The surface we are looking at belongs to a polymerase beta nucleotidyltransferase domain-containing protein from Akkermansia. It offers a binder a helical patch of leucines, strands that mix acidic and hydrophobic side chains, and loops rich in hydrogen-bonding groups. A nanobody covers it with its three binding loops, CDR1, CDR2 and CDR3.

Here is the target: MCGKSEHDGGERGLNDGLTAKVRSGIREILSQTPQIRKAVLFGSRALGTWKPASDIDLALEGEELDLSVLLTLQAHLTELNLPVEVDLIIRNRITNPDLEHHIHAYGKEWFSRSME

And here is the starting nanobody: EVQLVESGGGVVQPGGSLRLSCAASGFLIRMVLMYWYRQAAGIERELIASIFSSSFIEYVDSVKGRFTISRDNSENTMYLQMNSLRAEDTGLYYCAADLYVFFADLTEPLYWGQGTLVTVSS

Every structure and change in binding we discuss is a computational prediction, not an experimental observation. Residues are numbered sequentially along each chain, without an antibody numbering scheme. Each mutant is made from, and compared with, the best design so far, which we call the incumbent.

## Phe56→Asn and Phe102→Met

We begin with a pair of mutations. Phe56→Asn replaces a CDR2 ring lying against the target's Leu99 and His102, and Phe102→Met replaces a CDR3 ring touching the target's Leu67.

Predicted affinity is far lower, and the model cannot place the nanobody reliably. Lost hydrophobic contact is a plausible cause, but we cannot divide the blame between the mutations.

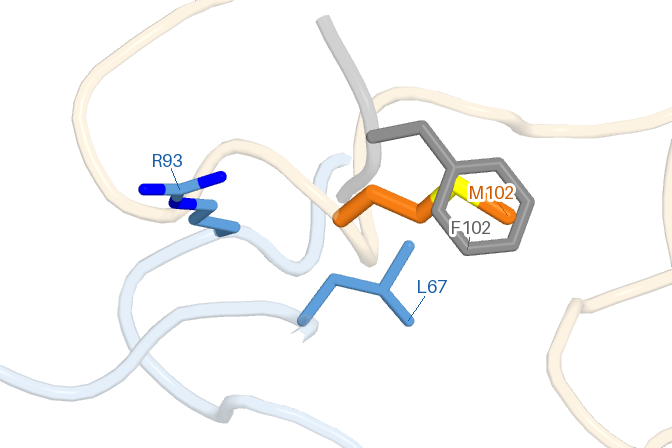
Phe102→Met, overlaid on the earlier pose, with the old side chain in gray, the new one in orange, and target residues Leu67 and Arg93 in blue. Each close-up shows one of several predicted models, with close polar atoms joined by dashes; the discussion ignores those that don't recur across predictions.

## Ser55→Arg

Ser55, in CDR2, nestles against the target's Gly43 and Ser44 and hydrogen-bonds to its Asp57. Ser55→Arg brings a positive charge toward that acid.

The mutant scores far below the incumbent, with no dependable binding geometry. Complementary charge is probably of little use where a long side chain has no room.

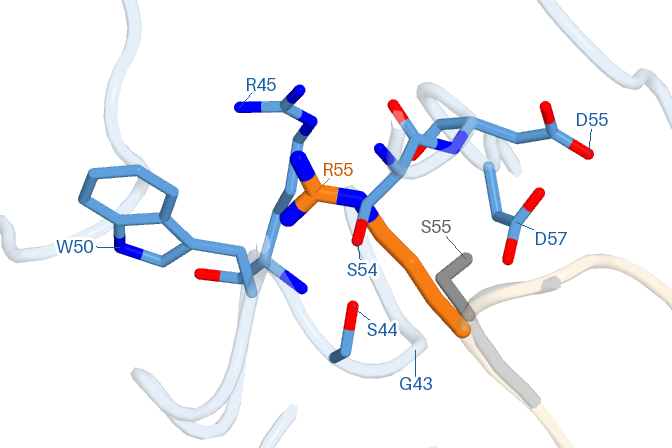
Ser55→Arg, overlaid on the earlier pose, near target Gly43, Ser44, Asp55 and Asp57.

## Phe56→Tyr

Phe56→Tyr adds a hydroxyl to the ring beside the target's Leu99 and His102.

This is predicted to be strongly beneficial, and the mutant becomes the incumbent. Tyrosine keeps those neighbors, reaches target Phe42 and hydrogen-bonds to the backbone of Leu99. Next door, the binder's Ser55 trades its bond with target Asp57 for bonds to Ser44 and the Asp55 backbone. The hydroxyl seems to help seat the whole loop.

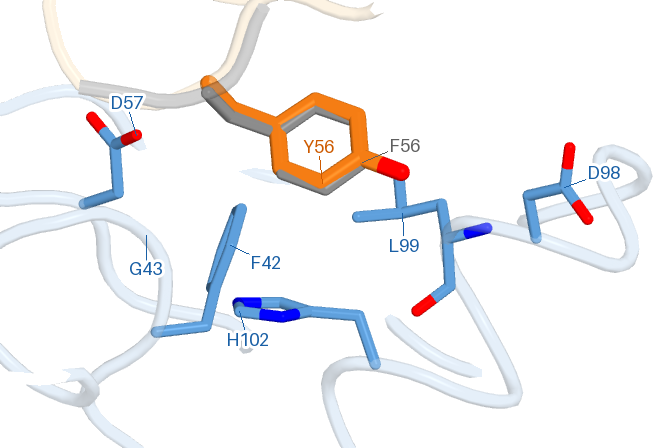
Phe56→Tyr among target residues Phe42, Leu99 and His102.

## Ser55→Gly

Ser55→Gly removes the side chain of a residue that now sits against target Gly43 and hydrogen-bonds with Ser44 and Asp55.

By the model, this mutant is much less likely to bind, and no convincing complex emerges. Being small is apparently not enough: glycine gives up the hydroxyl and may also loosen the loop.

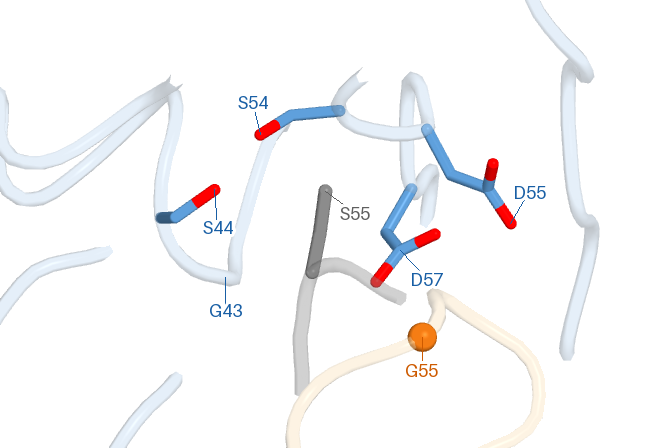
Ser55→Gly, overlaid on the earlier pose, beside target Gly43, Ser44 and Asp55.

## Asp98→Gly

Over in CDR3, the binder's Asp98 forms a hydrogen bond with the target's Thr95. What does Asp98→Gly do?

It lowers predicted affinity sharply and leaves the nanobody's placement uncertain. The missing bond could be responsible, as could extra flexibility at the base of the loop.

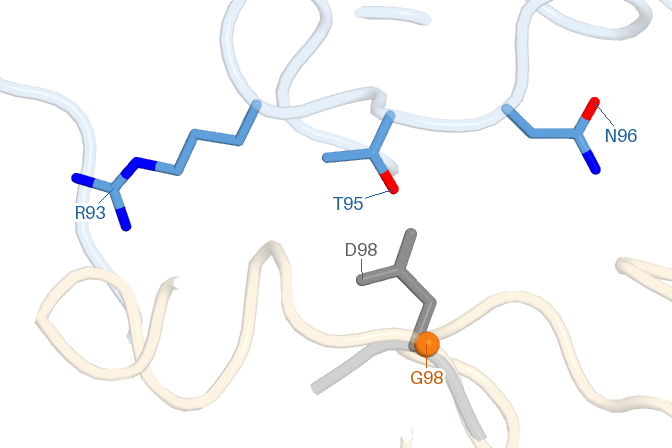
Asp98→Gly with target residues Arg93, Thr95 and Asn96.

## Val101→Thr

Val101 in CDR3 touches target Ile90, while its backbone hydrogen-bonds to target Arg93. Val101→Thr exchanges a methyl group for a hydroxyl.

The mutation is predicted to be neutral, so valine stays. Threonine makes the same contacts, presumably because it has a similar branched shape and the hydrogen bond needs only the backbone.

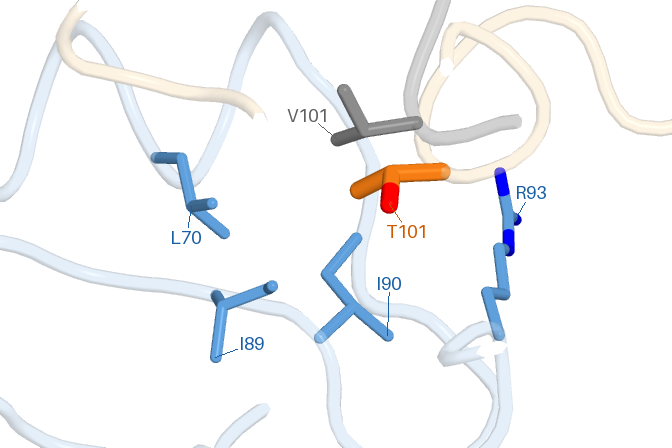
Val101→Thr near target Ile89, Ile90 and Arg93.

## Tyr35→Val and Tyr56→Trp

Tyr35→Val shortens a CDR1 residue that hydrogen-bonds to target Asn96. With it, Tyr56→Trp enlarges the ring that meets target Phe42, Leu99 and His102.

The pair scores far below the incumbent. Val35 makes no lasting contact. Trp56 spreads onto the target's Gly43 and Asp98 but lacks the bond to the Leu99 backbone. Broader contact may not repay lost hydrogen bonds, although either mutation could account for the drop.

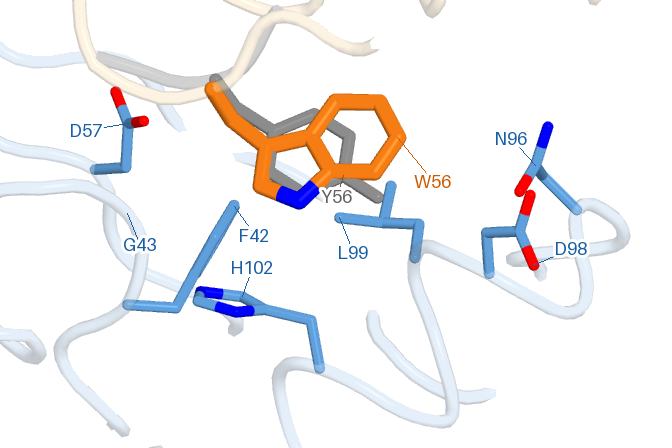
Tyr56→Trp among target Phe42, Gly43, Asp98, Leu99 and His102.

## Ser55→Lys

Ser55→Lys puts a flexible, positively charged chain where serine bonds with the target's Ser44 and Asp55.

Binding becomes far less likely, by the model, which finds no trustworthy arrangement. As with arginine, a long chain probably cannot reproduce serine's close fit against the target loop.

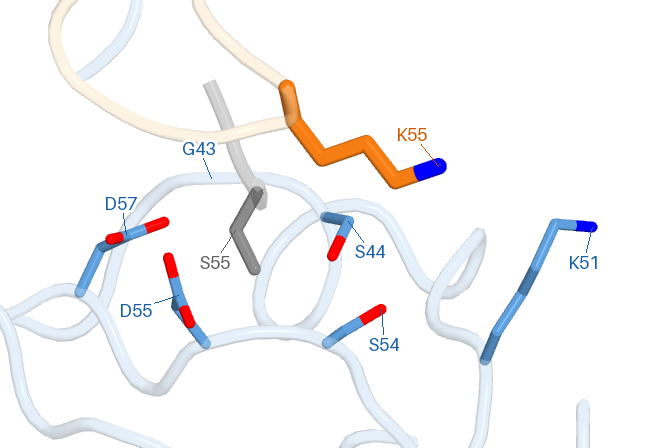
Ser55→Lys beside target Gly43, Ser44, Asp55 and Asp57.

## Ala104→Pro

Ala104 in CDR3 only grazes the target's Arg93. Ala104→Pro closes the side chain into a ring that restricts the backbone.

Predicted affinity is higher, and we carry proline forward. It rests against Arg93, while the binder's Val101 gains contact with target Ile89 and the backbone of the binder's Ser54 bonds to target Asp55. Proline may both add surface and steady CDR3 in a suitable shape.

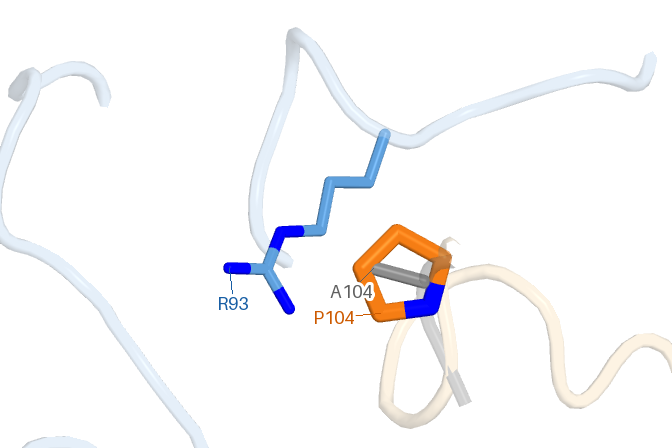
Ala104→Pro next to the target's Arg93.

## Ser55→Leu

Ser55→Leu offers an uncharged, hydrophobic side chain to serine's partners on the target, Gly43, Ser44 and Asp55.

The mutation is predicted to be severely deleterious, and the bound geometry is again unresolved. Positive charge therefore cannot be the whole problem here. Taken together, the substitutions suggest a need for both small size and a hydroxyl.

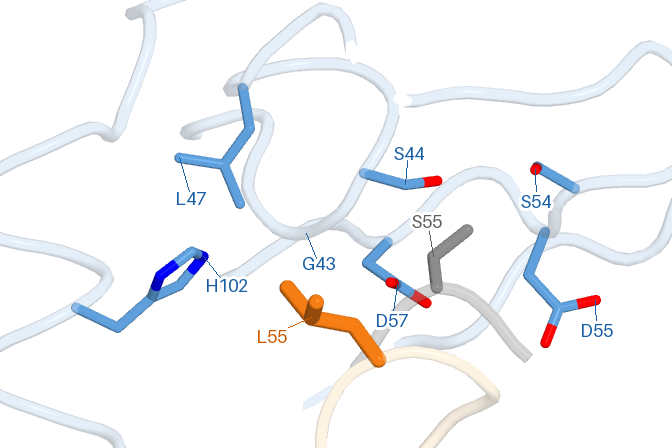
Ser55→Leu with target Gly43, Ser44, Leu47 and Asp55.

## Leu28→Pro

Leu28→Pro alters a CDR1 residue that makes only glancing contact with target Leu71.

The mutant scores about level with the incumbent and is not kept. Pro28 lies against target Leu67, and other contacts appear, including one between the binder's Leu33 and target Leu99. These additions bring no clear predicted benefit, and the contacts alone do not tell us why.

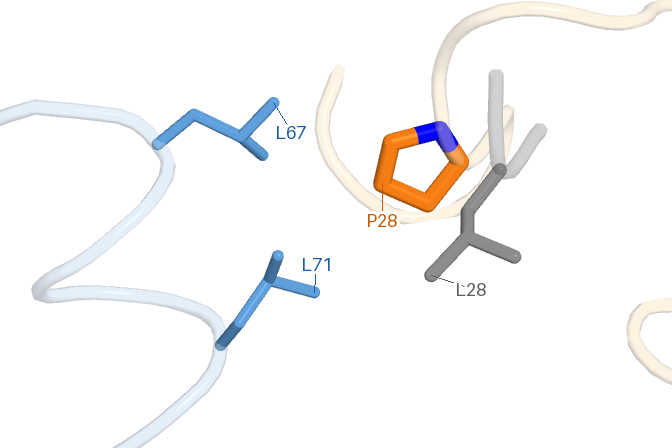
Leu28→Pro near target Leu67 and Leu71.

## Leu33→Asn

Leu33 in CDR1 leans on the target's Asn96. Leu33→Asn gives that polar neighbor a polar partner of roughly leucine's size.

Predicted affinity falls steeply, and the model settles on no reliable complex. With target Ile89 and Leu99 nearby, this spot may be more hydrophobic than the asparagine contact suggests, making an amide costly to bury.

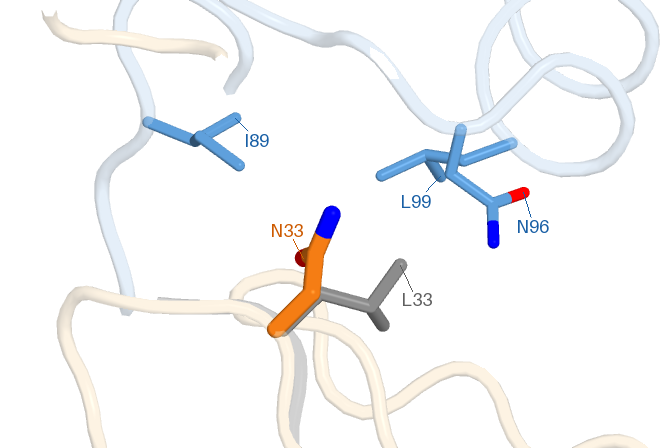
Leu33→Asn, overlaid on the earlier pose, among target Ile89, Asn96 and Leu99.

## Tyr56→Phe

Tyr56→Phe keeps the ring against target Leu99 and His102 but removes the hydroxyl that bonds to the Leu99 backbone.

This mutant scores below the incumbent. Phenylalanine retains those neighbors and also touches the target's Asp98, but the binder's Ser54 and Ser55 lose hydrogen bonds to target Asp55 and Ser44, respectively. That supports the idea that the hydroxyl helps position CDR2.

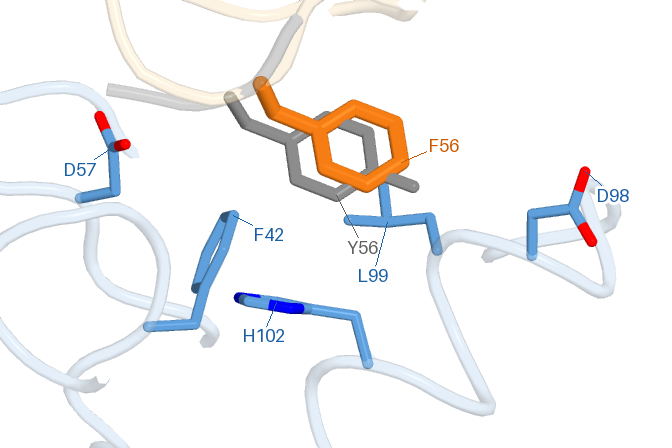
Tyr56→Phe with target Phe42, Asp98, Leu99 and His102.

## Phe52→Leu

Phe52 in CDR2 spans the target's Phe42, Asp57, Asp87 and Ile89. Phe52→Leu keeps the position hydrophobic but removes the ring.

The change is predicted to be strongly deleterious. Leucine holds on to Phe42 and Ile89 but no longer reaches the aspartates, and the binder's Ser55 loses touch with target Gly43. A broad, flat ring seems to fill this space better.

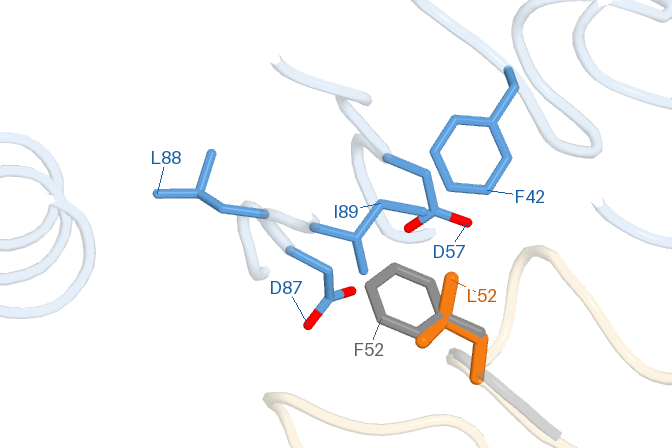
Phe52→Leu among target Phe42, Asp57, Asp87 and Ile89.

## Leu28→Pro and Phe102→Leu

Leu28→Pro returns, this time with Phe102→Leu. In the incumbent, Leu28 brushes target Leu71, and Phe102 lies on target Leu67.

Together they are predicted to be beneficial, and both enter the incumbent. Pro28 and Leu102 each contact Leu67, and the binder's Leu33 reaches target Leu99. The pair may fit the leucine patch more comfortably. Since proline alone is predicted to be neutral, the gain could come from Leu102 or from the combination.

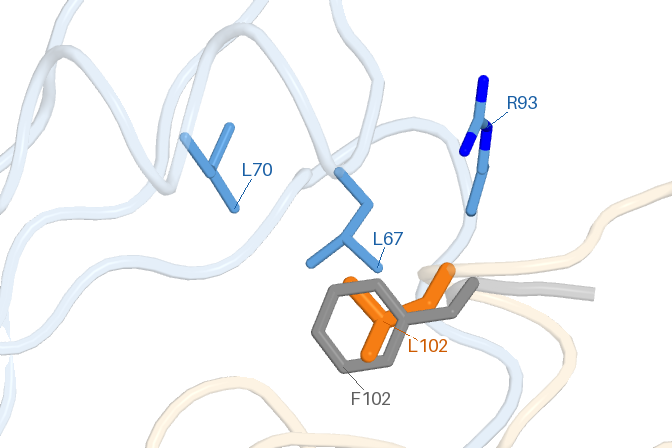
Phe102→Leu near target Leu67, Leu70 and Arg93.

## Ser53→Tyr and Pro104→Glu

Ser53→Tyr enlarges a CDR2 residue that touches target Asp55 and hydrogen-bonds to Asp57. Pro104→Glu places an acid where proline meets target Arg93.

Predicted affinity is much lower. Glu104 does form a salt bridge with Arg93, and Tyr53 bonds to the backbone of target Leu88. However, Tyr53 also takes over target Phe42 and Asp87, while the binder's Phe52 shifts toward target Asn96 and Leu99. That displacement, the loss of proline's rigidity, or both may outweigh the new bonds.

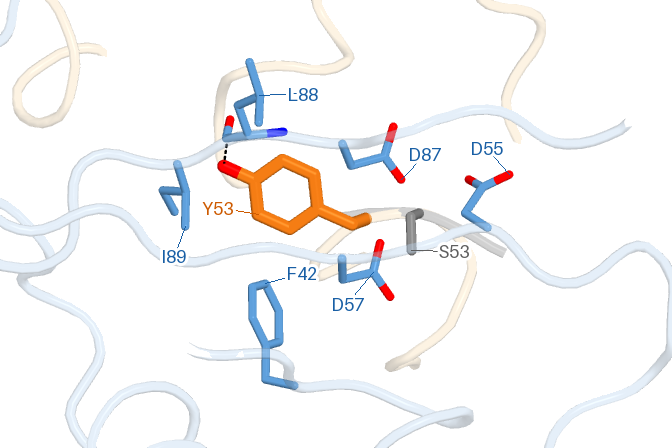
Ser53→Tyr among target Phe42, Asp57, Asp87 and Leu88.

## Met31→Phe

Met31 in CDR1 rests on the target's helical Leu70 and Leu71. Met31→Phe replaces its flexible chain with a ring.

Predicted affinity is essentially unchanged, and methionine remains. Phenylalanine extends the contact to target Leu67, Gln74 and Leu88, but the binder's Leu33 and Ser55 give up contacts elsewhere. The patch seems to accept either hydrophobic shape.

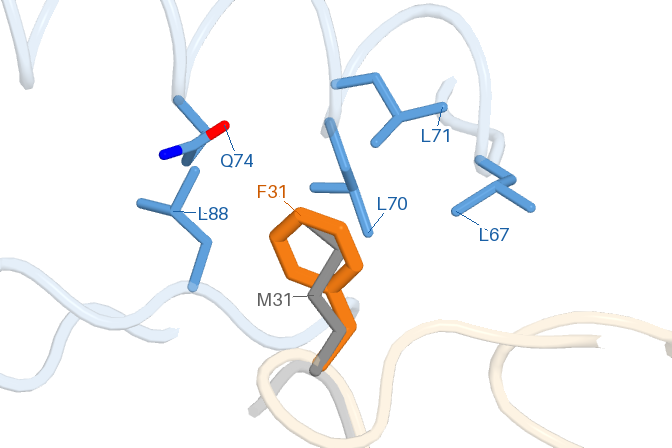
Met31→Phe with target Leu67, Leu70, Leu71, Gln74 and Leu88.

## Ser53→Gln

Ser53→Gln lengthens the side chain that meets target Asp55 and Asp57 while keeping it able to form hydrogen bonds.

By the model, the mutant is far less likely to bind. Gln53 touches target Asp87 instead, the binder's Phe52 loses contact with target Asp57 and Leu88, and the binder's Ser54 loses its bond to the target's Asp55 backbone. New bonds form nearby, but the extra length probably disturbs the fit of CDR2.

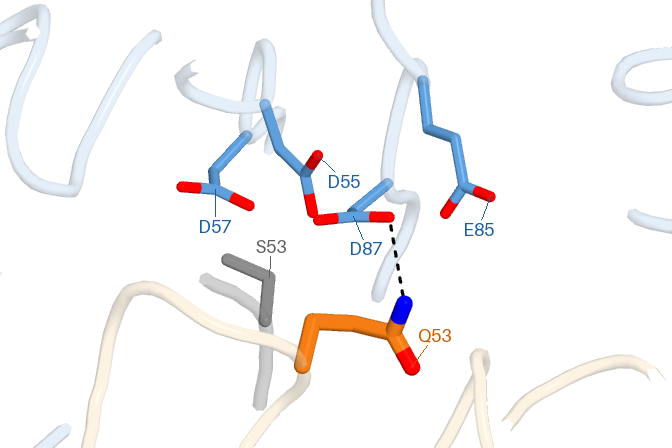
Ser53→Gln beside target Asp55, Asp57, Glu85 and Asp87.

## The interface as a whole

The best design carries Leu28→Pro, Phe56→Tyr, Phe102→Leu and Ala104→Pro. Its predicted affinity is far higher than that of the starting nanobody, and its interface is modelled with confidence.

Its sequence is: EVQLVESGGGVVQPGGSLRLSCAASGFPIRMVLMYWYRQAAGIERELIASIFSSSYIEYVDSVKGRFTISRDNSENTMYLQMNSLRAEDTGLYYCAADLYVLFPDLTEPLYWGQGTLVTVSS

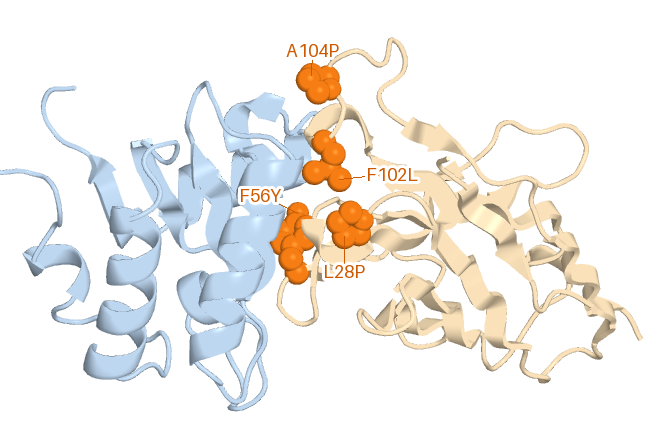
The whole complex, with the target in pale blue, the binder in pale orange, and side chains that differ from the start as orange spheres.

So what does this target want? The predictions favor a closely fitted CDR2, with an aromatic ring at 52 over the target's strands and small, hydrogen-bonding serines at 53 and 55. At 56 they favor tyrosine, although its bond to the target's Leu99 backbone is not evident in the best design's model. In CDR1 and CDR3 they favor hydrophobic Leu33 and hydrogen-bonding Asp98, and possibly Tyr35, which is changed only in a pair. The binder's Arg30 and Arg71 form modelled salt bridges with target acids, but no mutant tests them.

There appears to be more freedom around the leucine patch, where the predictions accept methionine or phenylalanine at binder position 31 and favor Pro28 together with Leu102. Beside target Arg93, they accept valine or threonine at 101 and prefer proline to alanine at 104. They argue against bulk at 53 or 55, glycine at 55 or 98, a polar amide at 33 and losing the ring at 52. On this surface, they favor preserving a snug, hydrogen-bonded fit over adding charge or contact area at its expense.